Minibinder variants against a universal stress protein

The target is a universal stress protein from Gammaproteobacteria. Its site consists of a strand near the C-terminus, the neighbouring helices and loops, and the N-terminal residues.

Target sequence: MQQYKHILFATDCSPLAPVVGAHALDMARRYGAKLSLVHVVEEVNISAGYELMPLLPELPDEAITREAQTALARLGEQLSVPEADRIVVTAISTKEGVIETAKERGVDLIIVGSHGRHGLALLLGSTANAVLHGAPCDVLAVRLPDAMREAGKP

Starting minibinder, 69 residues: REIEVEVEELPIDIKNGELTVKYEGKIYRAIDYFPSPNSPFHILLLIDKKTGFIYERYPDGEIKVYKIN

A model of the two together, with the target as the first chain:
């Protein structure tokens, strides 16, 4: 029997995040596992358009990070996740931020939202597919009905 | 941005509430417990990284298992 001890819900804090989070919480309770949340703030590549012009203003990373922390805090309260287990990271990509967090925290299950279809071929959102291929542990992709996905598109 | 994943559907057997999967002449005992099936508007995909098996559960309780790669 598979026994998870530490589950990581990777979220974009979109309006549908509480729906996916409810599944993550239910699973954590069934296994007696710790539930953590991660939201990745992707680094902006400022120099991509101005490689030879280093005169760039400093990014307001502090404001963006505070907004992310506030959004994650609201979700954490809804899911009964302690503040110490609400994680905002900055990374080059969401995939790497999620995977590195899972490794650092000893996570054995990652939960993500998915836009995939069922049938003979599986369709995954690009972030969920990237996490699948790079993850150090099992991945659960939670698919919402199409009607809900359109209302809460990230 | 949906990405198509190539998969092979695997034979399964459900006996006494246990799911078994047959692959390359071996029998694998699947993950015994999923999040509650009482959410009829969600489809859950569990990817077992040890085997590369993907467990798909439909709102009506039907289970399909795939092998990626």
């Amino acid at each position: 029997m598979q026994q998870y001890k530490h589950i990581l819900f990777a979220t974009d804090c979109s309006p549908l995040a509480p729906v996916v989070g409810a599944h993550a919480l239910d699973m954590a309770r069934r296994y007696g596992a710790k539930l953590s949340l991660v939201h990745v703030v992707e680094e902006v590549n400022i120099s991509a358009g101005y490689e030879l012009m280093p005169l760039l203003p400093e990014l307001p990373d502090e404001a963006i990070t505070r907004e992310a922390q506030t959004a994650l805090a609201r979700l954490g309260e809804q899911l009964s996740v302690p503040e110490a287990d609400r994680i905002v990271v900055t990374a080059i990509s969401t995939k790497e931020g999620v995977i590195e967090t899972a490794k650092e925290r000893g996570v054995d299950l990652i939960i993500v939202g998915s836009h995939g279809r069922h049938g003979l071929a599986l369709l995954l959102g690009s972030t969920a597919n990237a996490v699948l291929h790079g993850a150090p542990c099992d991945v659960l992709a939670v698919r919402l009905p199409d009607a809900m996905r359109e209302a809460g598109k990230p | 941005r949906e990405i198509e994943v190539e998969v092979e559907e695997l034979p399964i057997d459900i006996k006494n509430g246990e799911l078994t999967v047959k692959y390359e002449g071996k029998i694998y005992r699947a993950i015994d417990y999923f999040p509650s099936p009482n959410s009829p508007f969600h489809i859950l995909l569990l990817i077992d990284k040890k085997t590369g098996f993907i467990y798909e559960r439909y709102p009506d309780g039907e289970i399909k298992v795939y092998k990626i790669n």

At the start, binder loop residues Ile31, Tyr33, Pro35 and Phe41 meet target Gln2, Tyr31, Met27 and Pro145, respectively. Each variant is made from the best design so far, called the baseline, and compared with it. All structures and binding changes here are computed predictions, not experimental observations.

1. I68V leaves predicted binding essentially unchanged. Ile68, on binder strand 7, rests against target Leu132, while the shorter valine has no lasting contact. Elsewhere, binder Ile31 reaches target Met1 and binder Lys49 hydrogen-bonds to the backbone of target Ala135, which may offset the loss. The starting design remains the baseline.

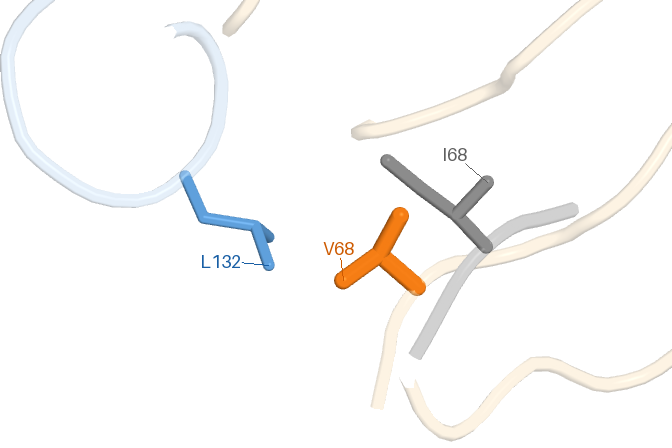
I68V beside target Leu132, with the old side chain in gray, the new one in orange and the target in blue. Throughout, dashed lines are the polar contacts of just the one model drawn; a bond that most other predictions lack is treated as absent in the text.

2. With F41Y, predicted affinity rises. The tyrosine keeps this loop position's contact with target Pro145 and also reaches target Met148. Binder Leu45 and Tyr66 settle against target Leu120, and the hydrogen bond from binder Lys49 to target Ala135 appears again. The benefit may come from this broader packing as much as from the added hydroxyl. F41Y is carried forward.

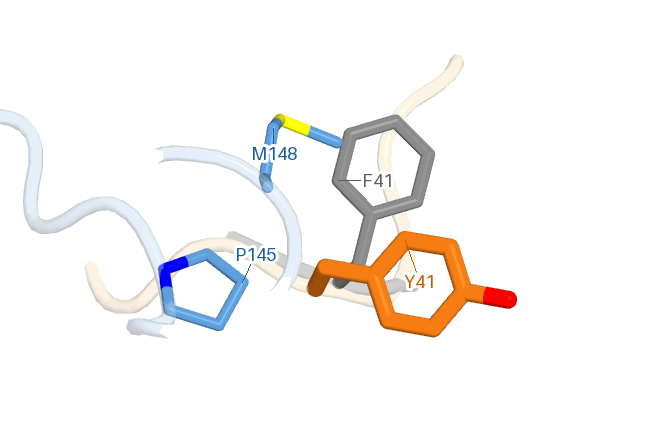
F41Y with target Pro145 and Met148.

3. L44W gives a poorer predicted binder. Leu44, on binder strand 5, touches target His23 and Val142, and tryptophan adds target Leu140 to these. However, binder Glu2 loses target Leu123 and binder Leu45 loses target Leu120. The bulky indole probably makes room for itself at the expense of packing elsewhere, and the edit is dropped.

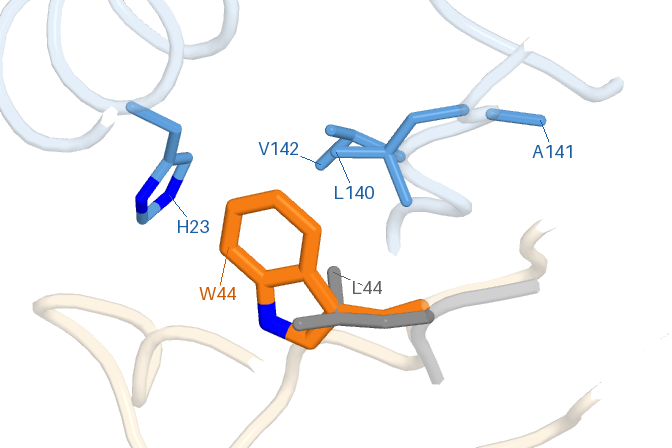
L44W with target His23, Leu140, Ala141 and Val142.

4. D32P, L46S, I54R and I68L together rank far worse. In the baseline, binder Asp32, Leu46, Ile54 and Ile68 lie against target Met1, Leu140, Leu120 and Leu132, respectively. The variant cannot be placed reliably on the target, so its contacts are unknown. Serine and arginine are plausibly poor partners for leucines, and proline may constrain the loop, but no single edit can be blamed. None is kept.

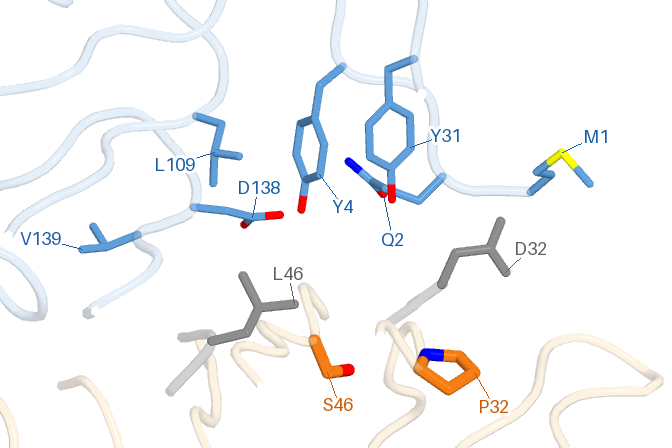
D32P and L46S, overlaid on the earlier design's pose, with target residues including Met1, Tyr31, Leu109 and Val139.

5. Predicted affinity falls sharply with I47E. Binder Ile47, on strand 5, pairs its backbone with target Val139 and sets its side chain against target Leu132 and Val139. With glutamate, no trustworthy bound arrangement emerges. The likely cause is the cost of burying a charge in a hydrophobic patch just where the strands join. Ile47 stays.

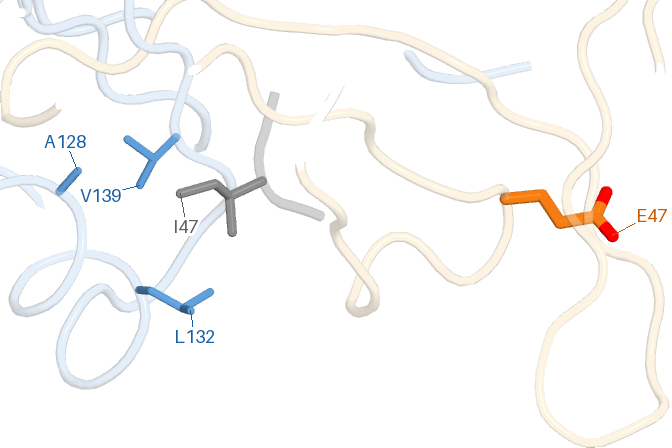
I47E, overlaid on the earlier design's pose, with target Ala128, Leu132 and Val139.

6. H42E outperforms the baseline in silico by a wide margin. Histidine at this strand 5 position hydrogen-bonds to target His23 and touches target Leu144. With glutamate the binder shifts, and the residue lies against target Arg143, forming a backbone-to-backbone hydrogen bond with it. Binder Ser39 picks up target His23 and binder Val5 meets target Gly125, while some packing is lost, including that of binder Tyr41 with target Pro145. Extended strand pairing in the new position may explain the gain. H42E joins the baseline.

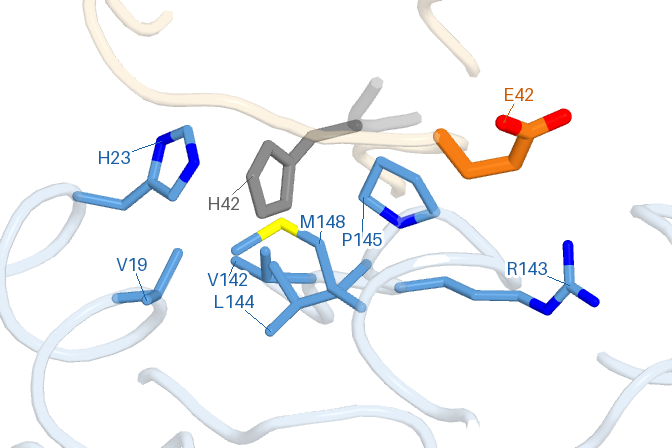
H42E with nearby target residues, including His23, Arg143 and Leu144.

7. L45I ranks about level with the baseline. Both residues hydrogen-bond from the backbone of strand 5 to that of target Ala141. Isoleucine gives up leucine's contacts with target Leu123 and Leu124, while binder Glu42 gains one with target Pro145. With the pairing intact, either hydrophobic side chain seems acceptable. The edit is not adopted.

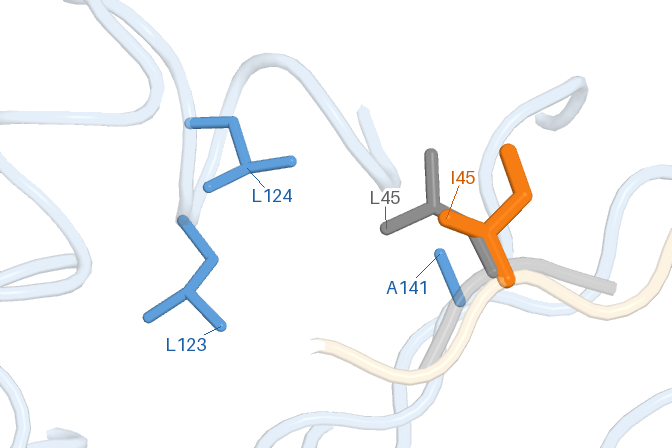
L45I with target Leu123, Leu124 and Ala141.

8. Predicted binding is about the same after L44A. Binder Leu44 leans on target Val142, whereas alanine only grazes target Leu140 and Ala141. The preceding loop trades contacts: binder Ser36 gains target His23 and Asp26, while binder Asp32 and Pro35 let go of target Tyr31 and Met27. Position 44 apparently does not need a large side chain. The baseline stands.

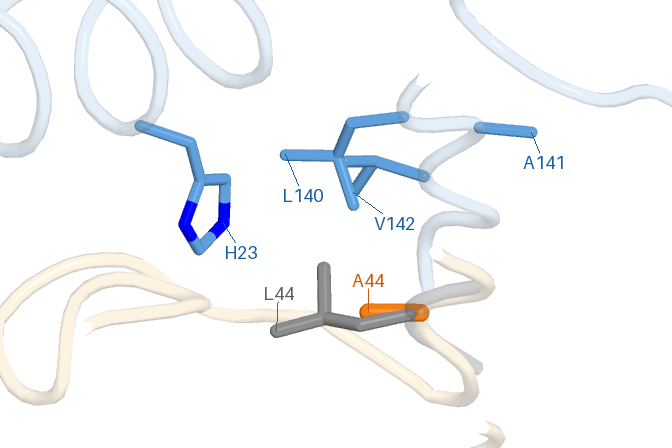
L44A with target His23, Leu140, Ala141 and Val142.

9. I54V makes no clear difference to predicted affinity. Ile54, on binder strand 6, touches target Leu124, and valine has no persistent partner. Binder Leu45 also loses that leucine, while binder Ile68 regains target Leu132. The packing around target Leu124 seems dispensable here, or else is compensated. Ile54 is retained.

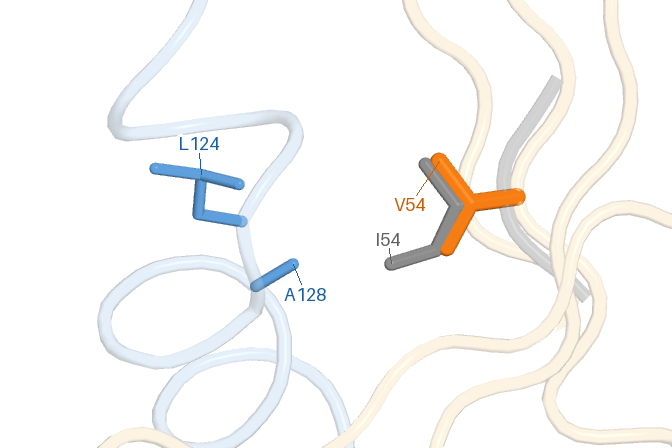
I54V with target Leu124 and Ala128.

10. The E4D variant is neither a better nor a poorer predicted binder. This binder loop position has no stable contact with the target as either acid, so shortening it would be expected to matter little. Elsewhere, binder Ser36 gains target Asp26, and binder Pro35 and Leu45 lose target Met27 and Leu124. The edit is set aside.

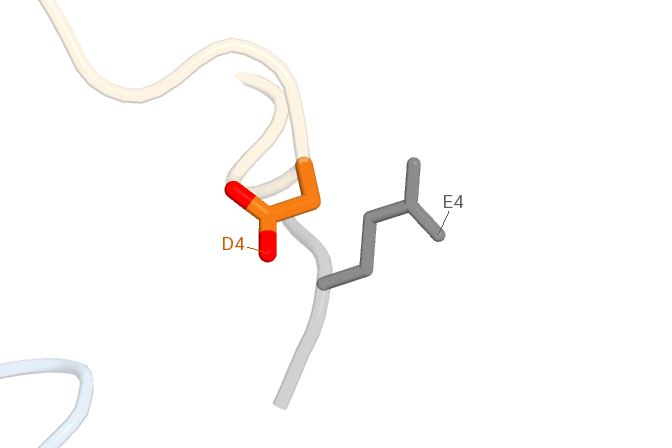
E4D, with the old binder overlaid on the new pose and no target residue near enough to draw.

11. Combining V5L, D32F, L44A and L45I improves predicted binding. Binder Phe32 exchanges aspartate's backbone hydrogen bond to target Tyr31 for packing against target Gln2 and Tyr4. Its loop neighbour Tyr33 takes up a backbone hydrogen bond to target Tyr31 and lies against both that residue and target Arg30. Binder Leu5 loses valine's contact with target Gly125, binder Ala44 makes only glancing contact, and binder Ile45 keeps the backbone pairing with target Ala141. Since L44A and L45I are each neutral alone, the aromatic loop packing is a plausible source of the gain, but no variant isolates D32F. All four edits enter the baseline.

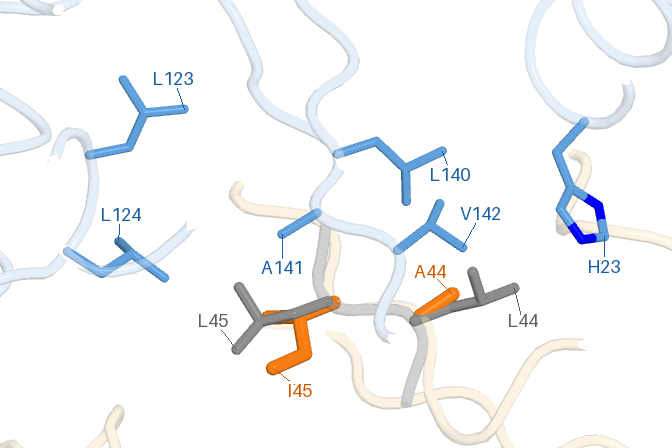
L45I and L44A with target residues including Leu123, Leu124, Ala141 and Val142.

12. L5V, S39D, Y41F and D48K together leave the ranking about where it is. On strand 5, binder Lys48 replaces a like-charge approach to target Asp138 with a salt bridge, and hydrogen-bonds to target Gln2. Binder Asp39 and Phe41 touch target His23, binder Val5 skims target Ala121 and Asn129, and binder Phe32 loses target Tyr4. The salt bridge may be worth little, or the other edits may cancel its benefit. The set is not carried forward.

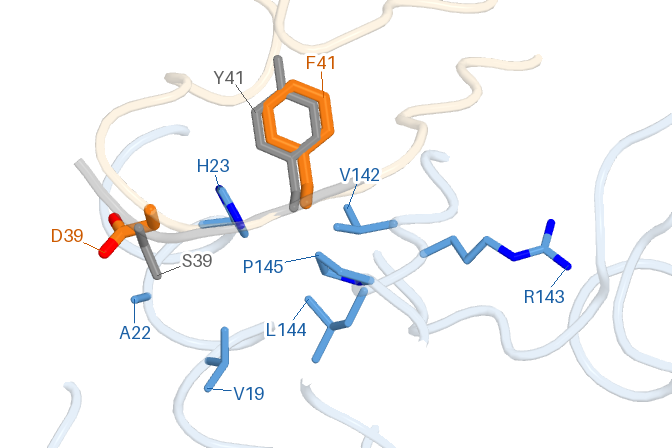
Y41F and S39D with target residues including Val19, Ala22, His23 and Pro145.

13. K49S reduces predicted binding. From the loop after strand 5, binder Lys49 hydrogen-bonds to the backbones of target Leu132 and Ala135. Serine keeps the contact with target Cys137 and the backbone hydrogen bond to target Asp138, and adds a further bond to that aspartate, but appears too short to reach lysine's other partners. Binder Phe32 and Phe34 also lose their contacts with target Tyr4 and Arg30. Lys49 stays.

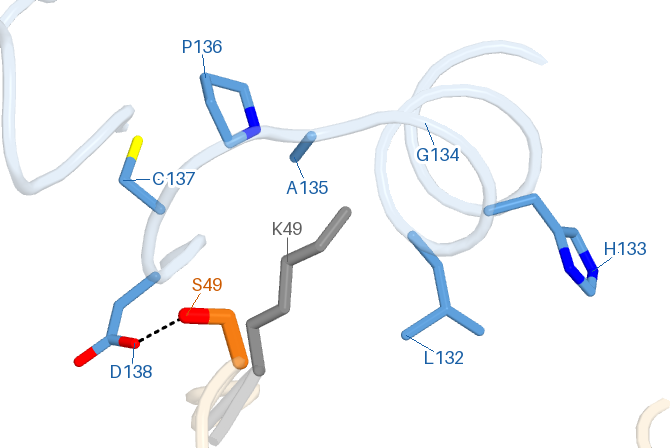
K49S with the target segment from Leu132 to Asp138.

14. E42V yields a much poorer predicted binder. In the current baseline, binder Glu42 holds target Arg143 through both backbone pairing and a salt bridge, despite the nearby negative charge of target Asp146. Valine makes neither interaction and only brushes the surface. Binder Pro40 also loses target His23 and Pro145, and new packing elsewhere does not make up the difference. This suggests that the link to the arginine anchors this end of the strand. Glu42 is kept.

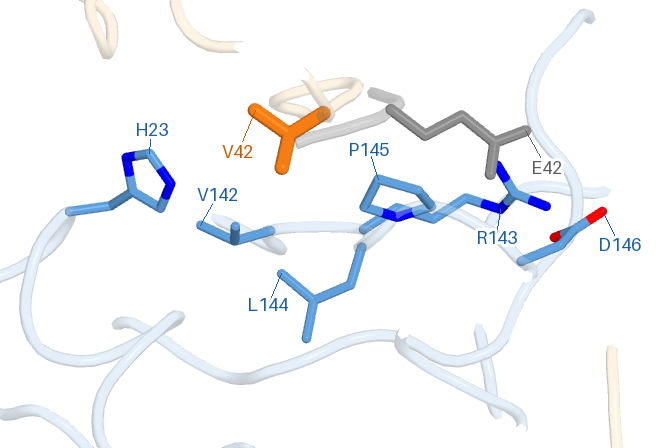
E42V with target His23 and the segment from Val142 to Asp146.

15. With S39N, predicted affinity holds about steady. Binder Ser39 sits in a loop at the fringe of target Val19, Ala22 and His23. Asparagine makes firmer contact with the histidine, but nothing else changes, and that contact alone seems to add little. The baseline keeps serine.

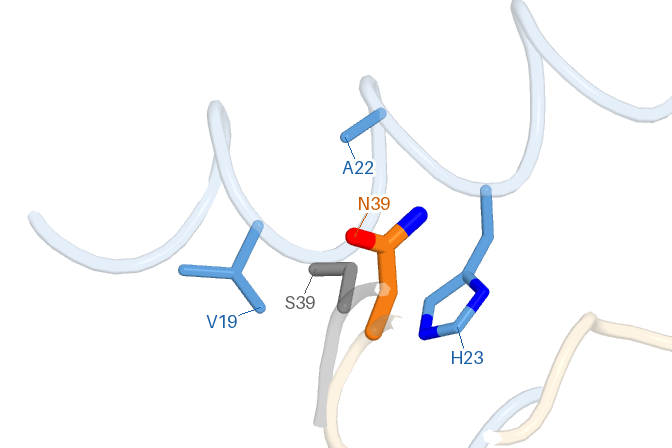
S39N with target Val19, Ala22 and His23.

16. Y33Q underperforms in silico. Glutamine preserves this loop position's contacts with target Arg30 and Tyr31, including the backbone hydrogen bond, so the local contacts do not explain the result. Neighbouring binder Phe32 does lose target Gln2, which hints that the tyrosine ring helps hold the loop in place. The edit is dropped.

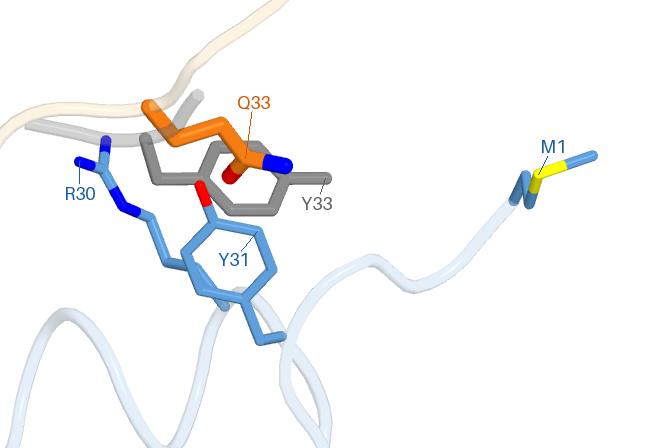
Y33Q with target Met1, Arg30 and Tyr31.

17. The combination of Y41Q, I43Q, I45R and D48A greatly reduces predicted binding. Binder Gln43 and Arg45 keep their backbone pairing with target Arg143 and Ala141, but position 43 loses its packing against the target arginine. Binder residue 41 moves from target His23 to Pro145, and binder Phe34 and Pro40 lose backbone hydrogen bonds to target Arg30 and His23. Binder Ala48 removes the like charge near target Asp138 but makes little contact. Strand pairing alone seems insufficient, although the loss cannot be assigned to one edit. All four are discarded.

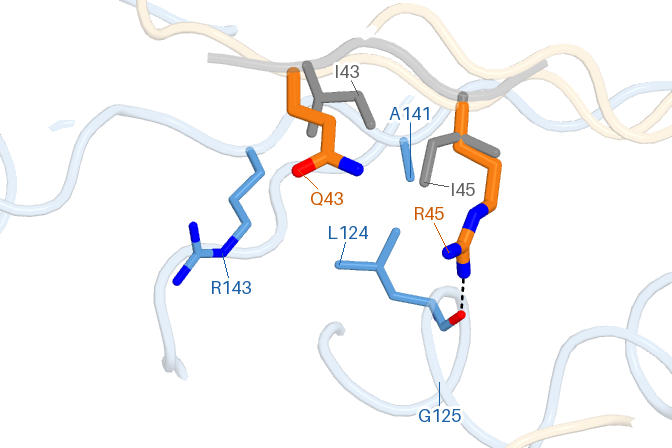
I45R and I43Q with target Leu124, Gly125, Ala141 and Arg143.

18. I31Q produces a better predicted binder. Like isoleucine, glutamine at this loop position rests against target Met1, and it adds a backbone-to-backbone hydrogen bond with target Gln2. Because the bond comes from the main chain, the side chain probably acts indirectly, perhaps letting the loop lie more comfortably along the target's N-terminus. I31Q is carried forward.

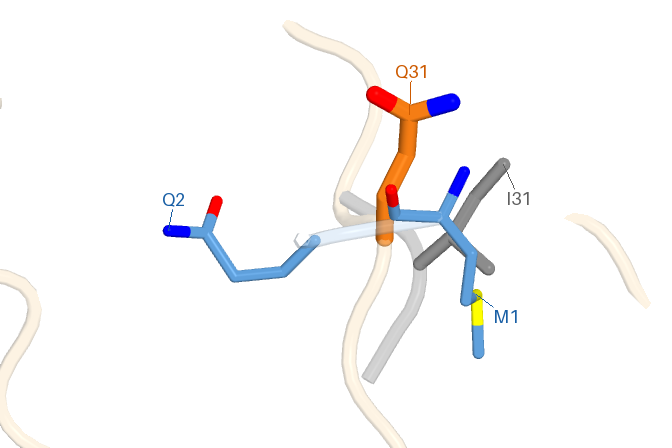
I31Q with target Met1 and Gln2.

19. Y41F, now made alone, ranks worse. Either ring touches target His23, so the immediate contacts do not account for the difference. Farther away, binder Gln31 loses its backbone bond to target Gln2, and binder Phe32 and Tyr33 lose target Tyr4 and Met1. The hydroxyl may influence how the whole loop sits, and the preference for tyrosine agrees with variant 2. Tyr41 stays.

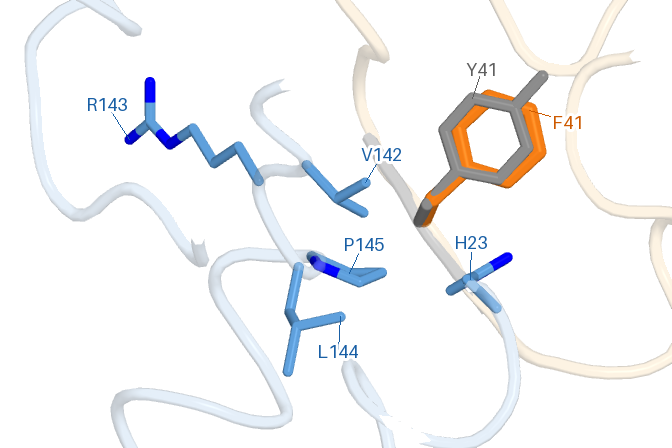
Y41F with target His23 and the segment from Val142 to Pro145.

The best design overall is variant 18, which carries V5L, I31Q, D32F, F41Y, H42E, L44A and L45I. It ranks far better than the starting design, and its interface is predicted with confidence.

Final sequence: REIELEVEELPIDIKNGELTVKYEGKIYRAQFYFPSPNSPYEIAILIDKKTGFIYERYPDGEIKVYKIN

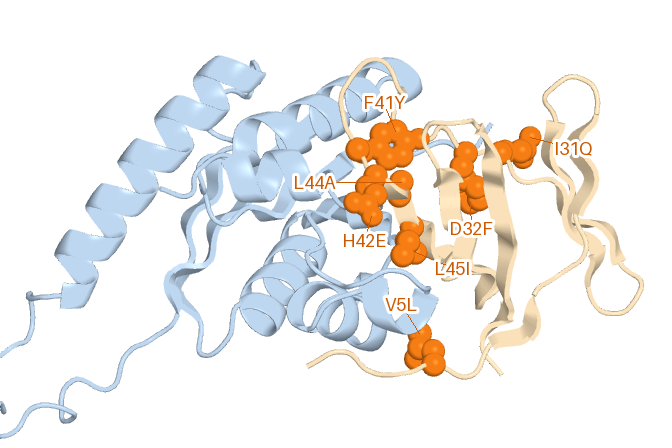
The final complex, with the target in pale blue, the binder in pale orange and the side chains that differ from the start as orange spheres.

Against this target, the predictions favor a binder strand that pairs with the target's own: binder Glu42 and Ile43 with target Arg143, binder Ile45 with target Ala141, and binder Ile47 with target Val139. Glutamate at 42, which also forms a salt bridge with the arginine, ranks far above histidine or valine. Hydrophobic side chains at binder positions 43, 45, 46, 47, 54 and 66 cover target Leu120, Leu123, Leu124, Leu132 and Leu140. Just past the strand, binder position 49 does better as a long lysine, able to reach the backbone of target Leu132 and Ala135, than as serine.

In the preceding binder loop, the predictions favor glutamine at 31 and tyrosines at 33 and 41. These meet the target's N-terminus and the helix bearing target His23, Arg30 and Tyr31. Binder Phe32 fits here too, though its support comes only from a combined edit. Modest changes at binder positions 4, 39, 45, 54 and 68 make little difference, and position 44 accepts leucine or alanine.

The changes to avoid, on these predictions, are a negative charge at binder position 47, tryptophan's bulk at 44, and replacing several hydrophobic interface residues with polar or charged ones at once. An added local contact is no assurance of better predicted binding when contacts are lost elsewhere.